Side-chain changes in a nanobody against PTS sugar transporter subunit IIA

The target was PTS sugar transporter subunit IIA from Oscillospiraceae: MNEKVNELPGILILSHGPLCTAMIESAKMIVGETPNVTALPFRAEDDLEQYGLRANAIYSAMPEGSIVLYDLFSGTPFNQMMARCGGRPIDGLCGASLPVLLDALSMRECMSGDALVRALEESAHAGIVNVRTFMQDTLQV

The starting nanobody, numbered sequentially rather than by an antibody scheme, was: EVQLVESGGGLVQAGESLRLSCAASGSIDNIYVRGWYRQPPGKQREGVAAINIYGVAYYAESVKGRFAISKANAKNTVYLQMNSLRPEDTAVYYCKVTLFDGTYWGQGTQVTVSS

A model of the two together, with the target as the first chain:
Amino acid sequence: MNEKVNELPGILILSHGPLCTAMIESAKMIVGETPNVTALPFRAEDDLEQYGLRANAIYSAMPEGSIVLYDLFSGTPFNQMMARCGGRPIDGLCGASLPVLLDALSMRECMSGDALVRALEESAHAGIVNVRTFMQDTLQV
Amino acid sequence: EVQLVESGGGLVQAGESLRLSCAASGSIDNIYVRGWYRQPPGKQREGVAAINIYGVAYYAESVKGRFAISKANAKNTVYLQMNSLRPEDTAVYYCKVTLFDGTYWGQGTQVTVSS
């Protein structure tokens, strides 16, 4: 048995196509290294059941308190992850974006699991900004 | 280049309060997150509290409800208000700032809580 590396919660990112991979690349430009972060894109040619089984296998191998980020609520990656989880609780958040990933990378250093997802949910809402309203409030003319 | 200077540590009795300060110098326009970490004696460094660019604060479960992180509206200082201190809060406390070009750490300030 190998100890999990310093209890850093893992982040699994599931998406239609390469969105998850691209988000990791973009996050690295800002924060550098992204240890314990795994992308599993769903491709048009993928078998649905095998995708769900693989996603669950990856998540199960991650440290306790790891989370899953999904691109789209009720989309194929989400549905297949949930279909193959065997009733196990999964901590995760739908509507993943670069800001959500950046916050997850930071927040996982002090929290994990459900607490991490709850904090991410709040931060995701705060990070959605209407640019016109922001300009009006900041510039006032 | 960013420099971080912590202050406010010390020796206190259980149940008392301390307020830590971390002042940042240099260009800080692109601070993504700033936070507090601690290293208890003989243990690994752990996250305590942080606040992101949106003003959303988050806390380790062990300090939630007792500690409060805040930042000055003037931009260069982050605080950690530590209430109801316990002996297990004894640690060196570090300030951390994450920017586009990496992570910056303070040198740490000792907090000792005696029973």

All structures and binding outcomes here were predicted by computation, and none was measured in an assay.

The first mutant carried Y59D, in the binder's CDR2, where Y59 only grazed target M111. Its predicted affinity was far lower than that of the starting design, which remained the template for further changes. The mutant could not be placed reliably on the target, and so slight an original contact did not explain the loss.

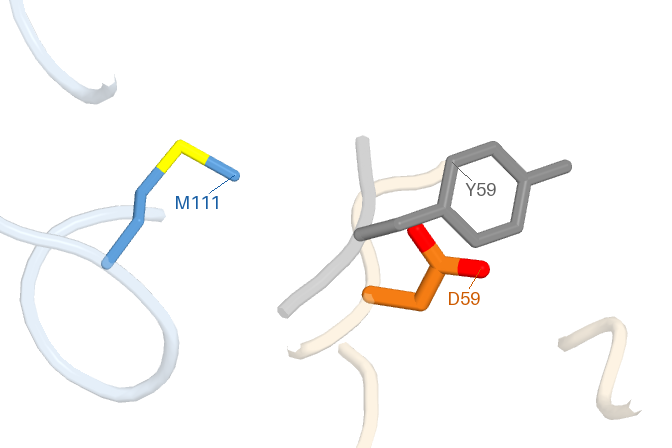
Y59D beside target M111, with the old side chain gray, the new one orange and the target blue. In every panel, a dashed line is a polar contact in that particular model; some don't hold up in repeat predictions, and the text doesn't count them.

The next mutant combined Y32E in CDR1 with N52I and Y58W in CDR2. Y32 had touched target L102 and hydrogen-bonded to D103, N52 had bonded to target D103 and S123, and Y58 had bonded to target S106 while lying against M107, C110 and M111. Following these changes, predicted binding was greatly reduced. No dependable pose emerged. Removing two partners of D103 while bringing a negative charge near it was a plausible cause, though no single change could be blamed.

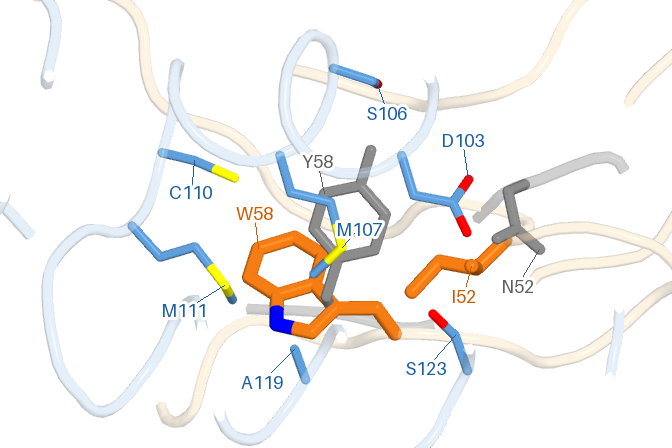
Y58W and N52I with target residues including D103, S106, M107 and S123.

Y32F removed only the hydroxyl from the tyrosine that met target L102 and D103. In this mutant, the binder's modelled hold was weaker. Its placement was uncertain, but the result suggested that the hydroxyl mattered, probably as a hydrogen-bond donor to the D103 carboxylate.

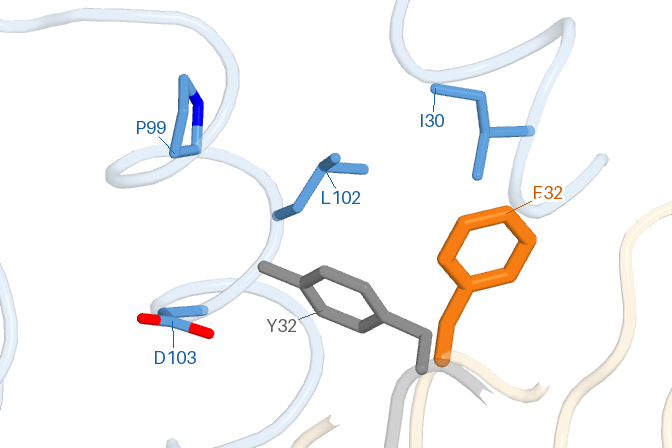
Y32F among target I30, P99, L102 and D103.

Y59F likewise removed a hydroxyl, from the tyrosine at the edge of target M111. Predicted affinity was lower than the template's. No clear pose resulted, and the contacts offered no explanation.

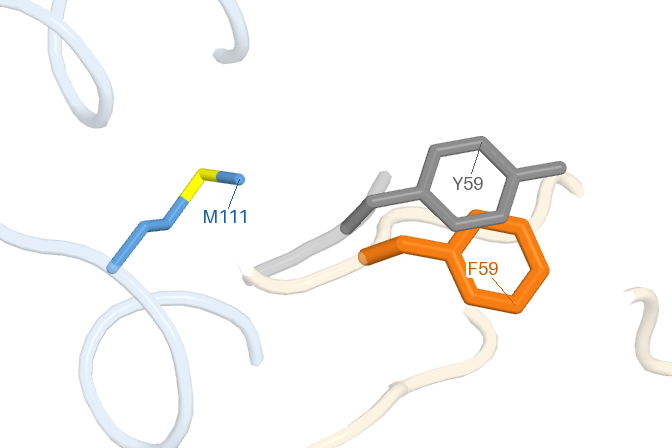
Y59F next to target M111.

V33T changed a CDR1 valine that lightly brushed target S106. Following this change, computed binding was essentially unaltered, and the template kept valine. Both T33 and binder Y58 now rested against S106. Threonine is close to valine in size and shape, which may explain the tolerance.

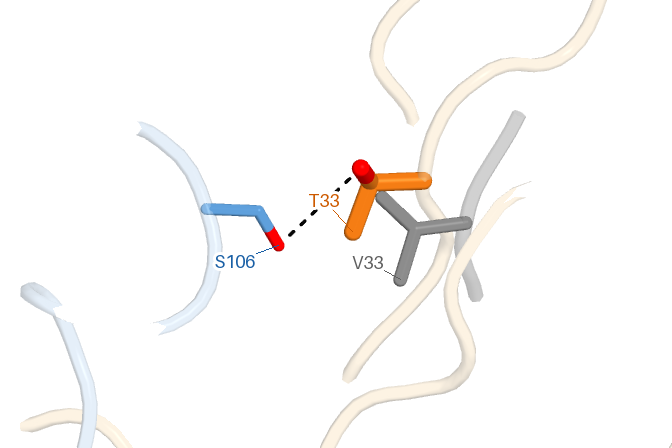
V33T beside target S106.

N52H replaced the asparagine that hydrogen-bonded to target D103 and S123. The mutant's predicted hold was much weaker. It had no trustworthy pose; the larger histidine ring may have fitted poorly where a small amide had served two polar partners.

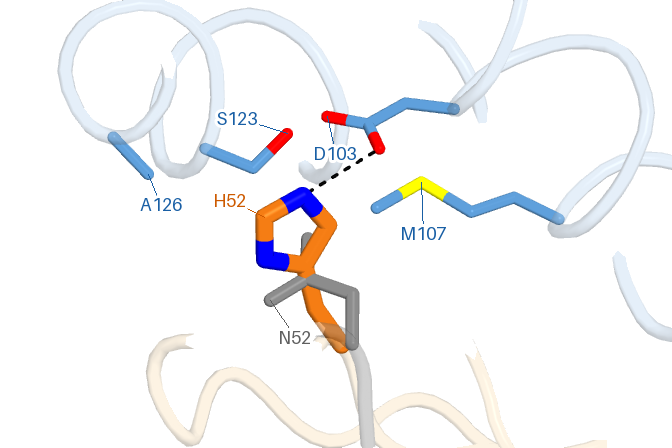
N52H with target D103, M107, S123 and A126.

Y58W was next combined with F100Y and D101T in CDR3. Y58 had engaged target S106, M107, C110 and M111, F100 had leaned on target I30, and D101 had no lasting contact. This mutant had higher predicted affinity and became the template. W58 lay across target D103, S106, M107 and M111 without the former hydrogen bond, Y100 met target M29, and T101 found no steady partner. The broad indole plausibly suited the methionine-rich surface, but the gain could not be assigned to one change.

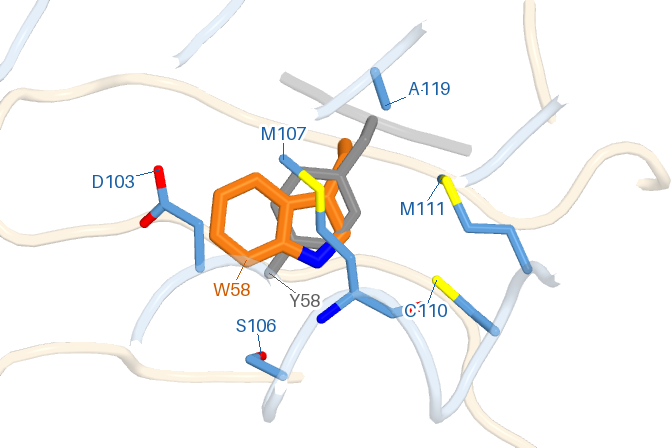
Y58W with target residues including D103, S106, M107 and M111.

W58T put a small polar residue in place of the indole covering target D103, S106, M107 and M111. Following this change, predicted binding was sharply reduced. The complex could not be modelled with confidence; threonine probably offered too little nonpolar surface for the methionines.

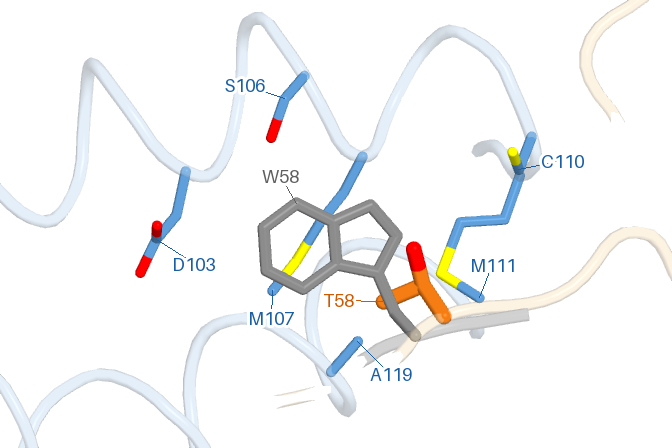
W58T with target residues including D103, S106, M107 and M111.

Y59K introduced a positive charge where tyrosine skimmed target C110 and M111. The binder's expected hold was weaker. K59 made the same faint contacts, while binder Y100 lost its contact with target M29. With aspartate and phenylalanine also disfavored, Y59 may have mattered indirectly, by supporting the binder's own structure.

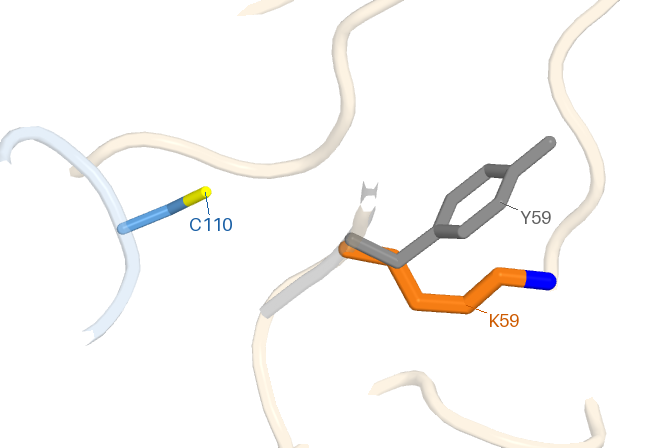
Y59K near target C110.

W58V placed a small hydrophobic residue where tryptophan spanned target D103, S106, M107 and M111. Predicted affinity fell far below the template's. V58 reached only the two methionines, binder Y32 no longer nestled against D103, and binder Y100 gained contact with target I30. Together with W58T, this suggested that position 58 needed breadth as well as hydrophobicity.

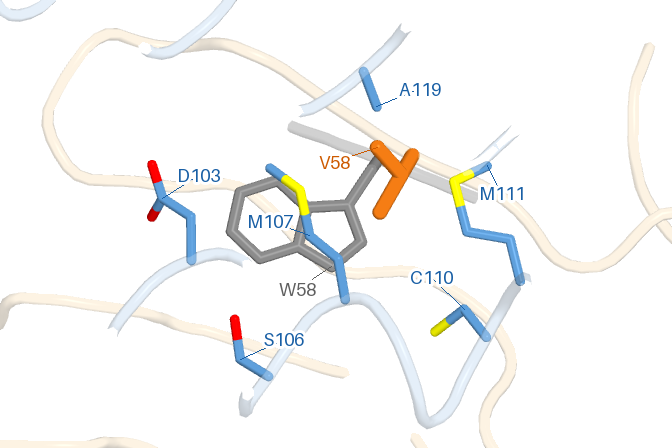
W58V with target residues including D103, S106, M107 and M111.

V33P, Y54S and Y59D came together. In the template, V33 sat against target S106, Y54 in CDR2 covered target A126 and G127, and Y59 grazed target C110 and M111. Following these changes, computed binding was greatly reduced. No reliable pose was found. Y59D had already been costly alone, so any added harm from a rigid proline or the missing Y54 ring could not be separated.

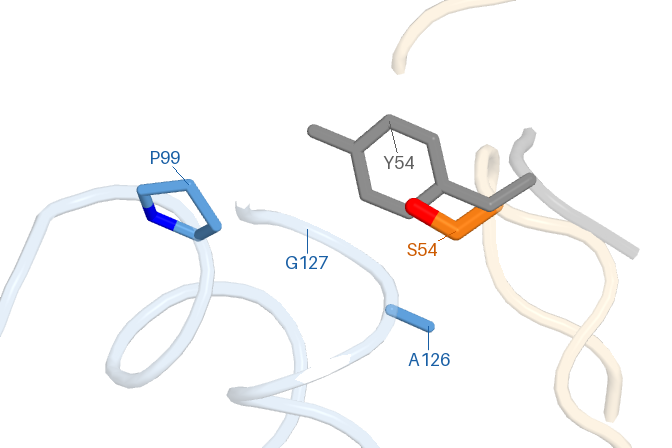
Y54S with target P99, A126 and G127.

Another mutant joined Y32S, V33K and Y100D. The template's Y32 touched target L102 and D103 and hydrogen-bonded to D103 and the P99 backbone, while V33 met target S106 and Y100 met target M29. The modelled hold was far weaker. The binder's position was unresolved; losing two rings and adding two charges at close contacts may all have contributed.

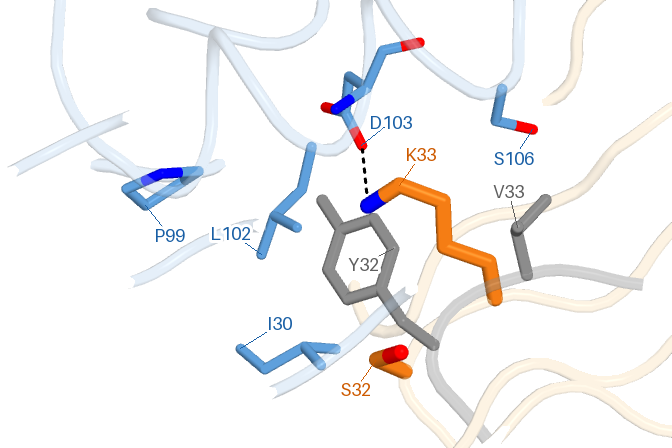
V33K and Y32S with target I30, P99, L102, D103 and S106.

Y32N alone exchanged the tyrosine engaging target P99, L102 and D103 for a short amide. Predicted affinity was much lower. N32 lost those contacts and merely brushed target I30. Read alongside Y32F, this implied that the site needed both a ring for reach and a hydroxyl at its tip.

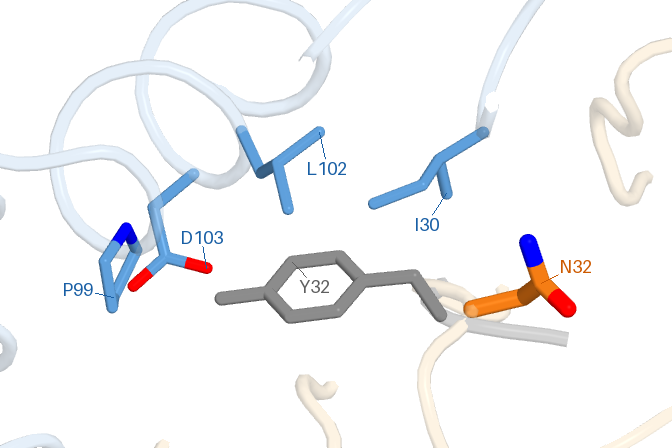
Y32N among target I30, P99, L102 and D103.

Y100M replaced the ring resting on target M29 with a flexible nonpolar chain. Following this change, predicted binding was about the same, and the template kept tyrosine. M100 also lay against M29, suggesting that this contact did not require an aromatic ring.

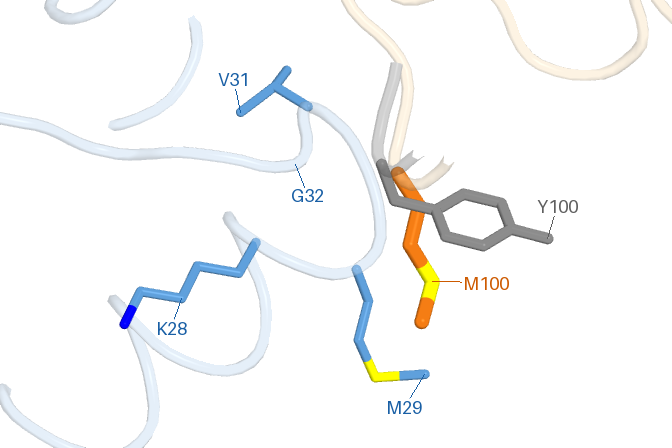
Y100M with target K28, M29, V31 and G32.

A50L in CDR2 was combined with T98I and L99F in CDR3. A50 had skimmed target S106, T98 had pressed on target V31, and L99 had faint contact with target I30, V31 and G32. The mutant's predicted hold was much weaker. It could not be positioned with confidence. All three changes added bulk, so crowding was one possible reason.

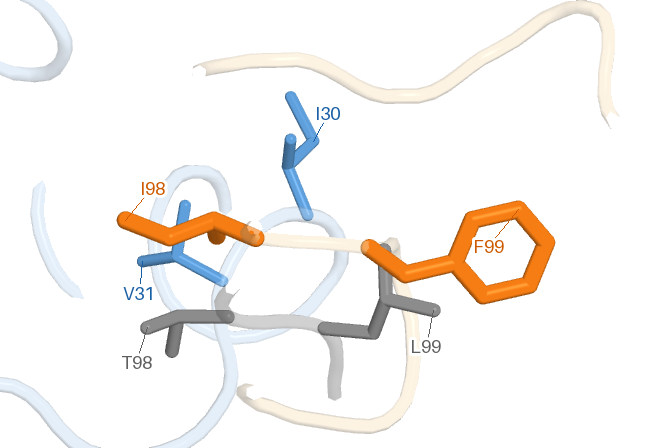
T98I and L99F near target I30 and V31, with the mutant laid onto the template's pose.

T103L changed a binder CDR3 threonine that had no persistent target contact. This mutant had higher predicted affinity and became the template. The pose shifted, L103 settled against target V31, and binder N52 regained a hydrogen bond to target S123. Meanwhile, binder T98 and Y100 lost their contacts with V31 and M29, respectively. Leucine's longer nonpolar side chain likely suited the valine, although the repositioning may also have helped.

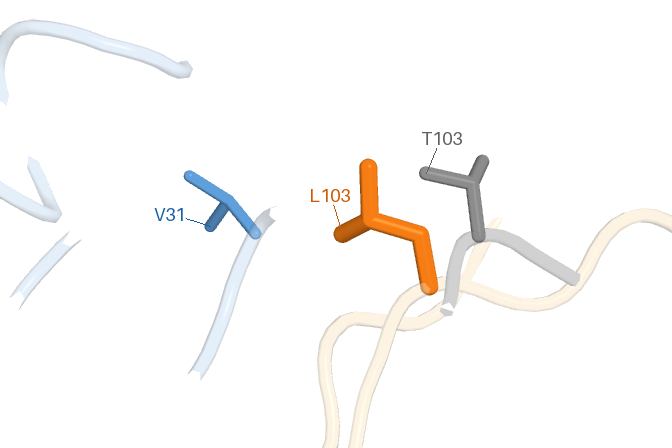
T103L beside target V31, with the old binder laid onto the new pose.

G102F added a large ring to a CDR3 glycine whose backbone hydrogen-bonded to that of target I30. Following this change, modelled binding was greatly reduced. F102 made no stable contact, and binder L103 left target V31. Instead, binder Y100 formed backbone bonds with target I30 and V31, and binder T101 met target G32. Glycine's small size and flexibility probably allowed a loop arrangement that these new contacts could not make up for.

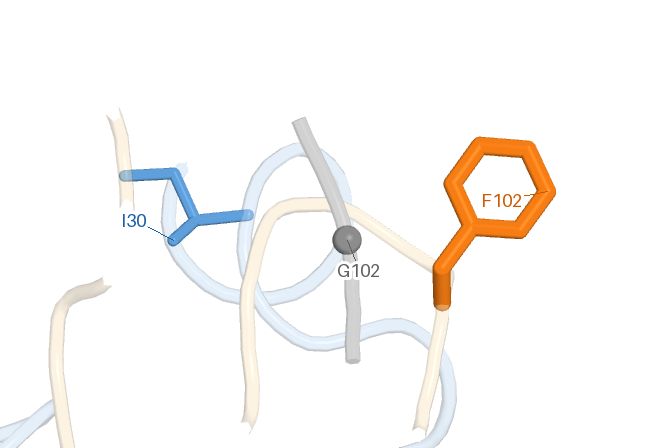
G102F beside target I30.

Y32F, Y59T and Y100W were made together. Y32 had engaged target P99, L102 and D103, whereas Y59 only grazed target C110 and M111, and Y100 only grazed target I30. The binder's predicted hold was far weaker. F32 and W100 both lay against I30, and T59 stayed marginal. Losing the Y32 hydrogen bonds was a likely contributor, though single changes at position 59 had also been unfavorable.

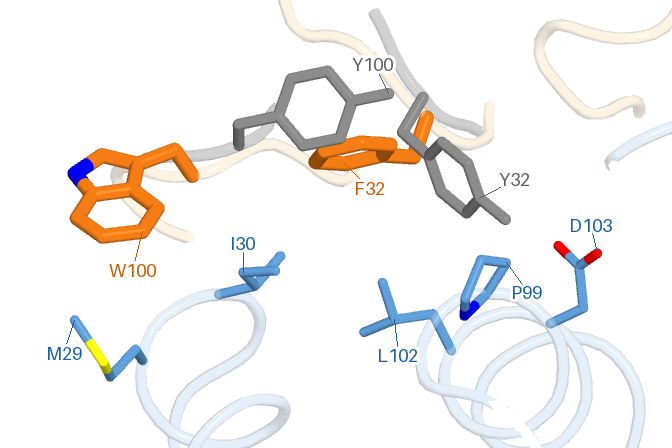
Y32F and Y100W with target M29, I30, P99, L102 and D103.

The best design overall carried Y58W, F100Y, D101T and T103L. It was predicted to bind far better than the start, with moderate confidence in its modelled interface.

Its sequence was: EVQLVESGGGLVQAGESLRLSCAASGSIDNIYVRGWYRQPPGKQREGVAAINIYGVAWYAESVKGRFAISKANAKNTVYLQMNSLRPEDTAVYYCKVTLYTGLYWGQGTQVTVSS

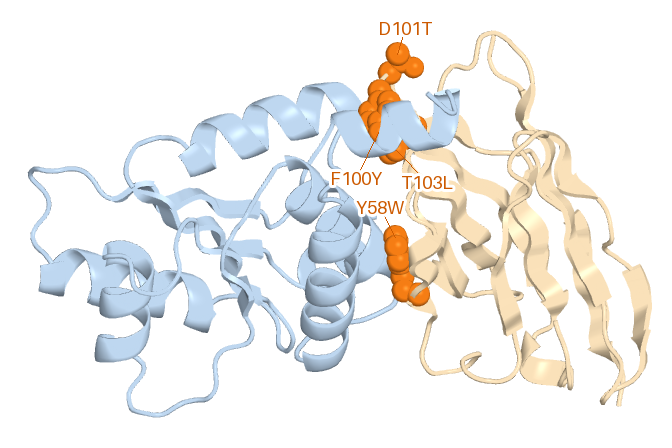
The final complex, with the target pale blue, the binder pale orange and the changed side chains as orange spheres.

For this target, the predictions favored precise polar partners around its D103: tyrosine at binder position 32, which also bonded to the target's P99 backbone, and asparagine at 52, bridging to target S123. They favored a broad aromatic at 58 over target S106, M107 and M111. In CDR3, they favored glycine at 102 for backbone pairing with target I30, and a nonpolar leucine at 103 against target V31.

The modelled interface also included binder Y37 and K96, which formed a hydrogen bond and a salt bridge with target E109, binder Y54 over target A126 and G127, and binder V56 against target E122 and S123. None of these was changed alone, so their individual worth remained unknown. Binder position 33 tolerated threonine, and 100 tolerated methionine. The predictions argued against shrinking residue 58, removing the ring or hydroxyl at 32, adding bulk at 52 or 102, and replacing Y59, however peripheral it looked.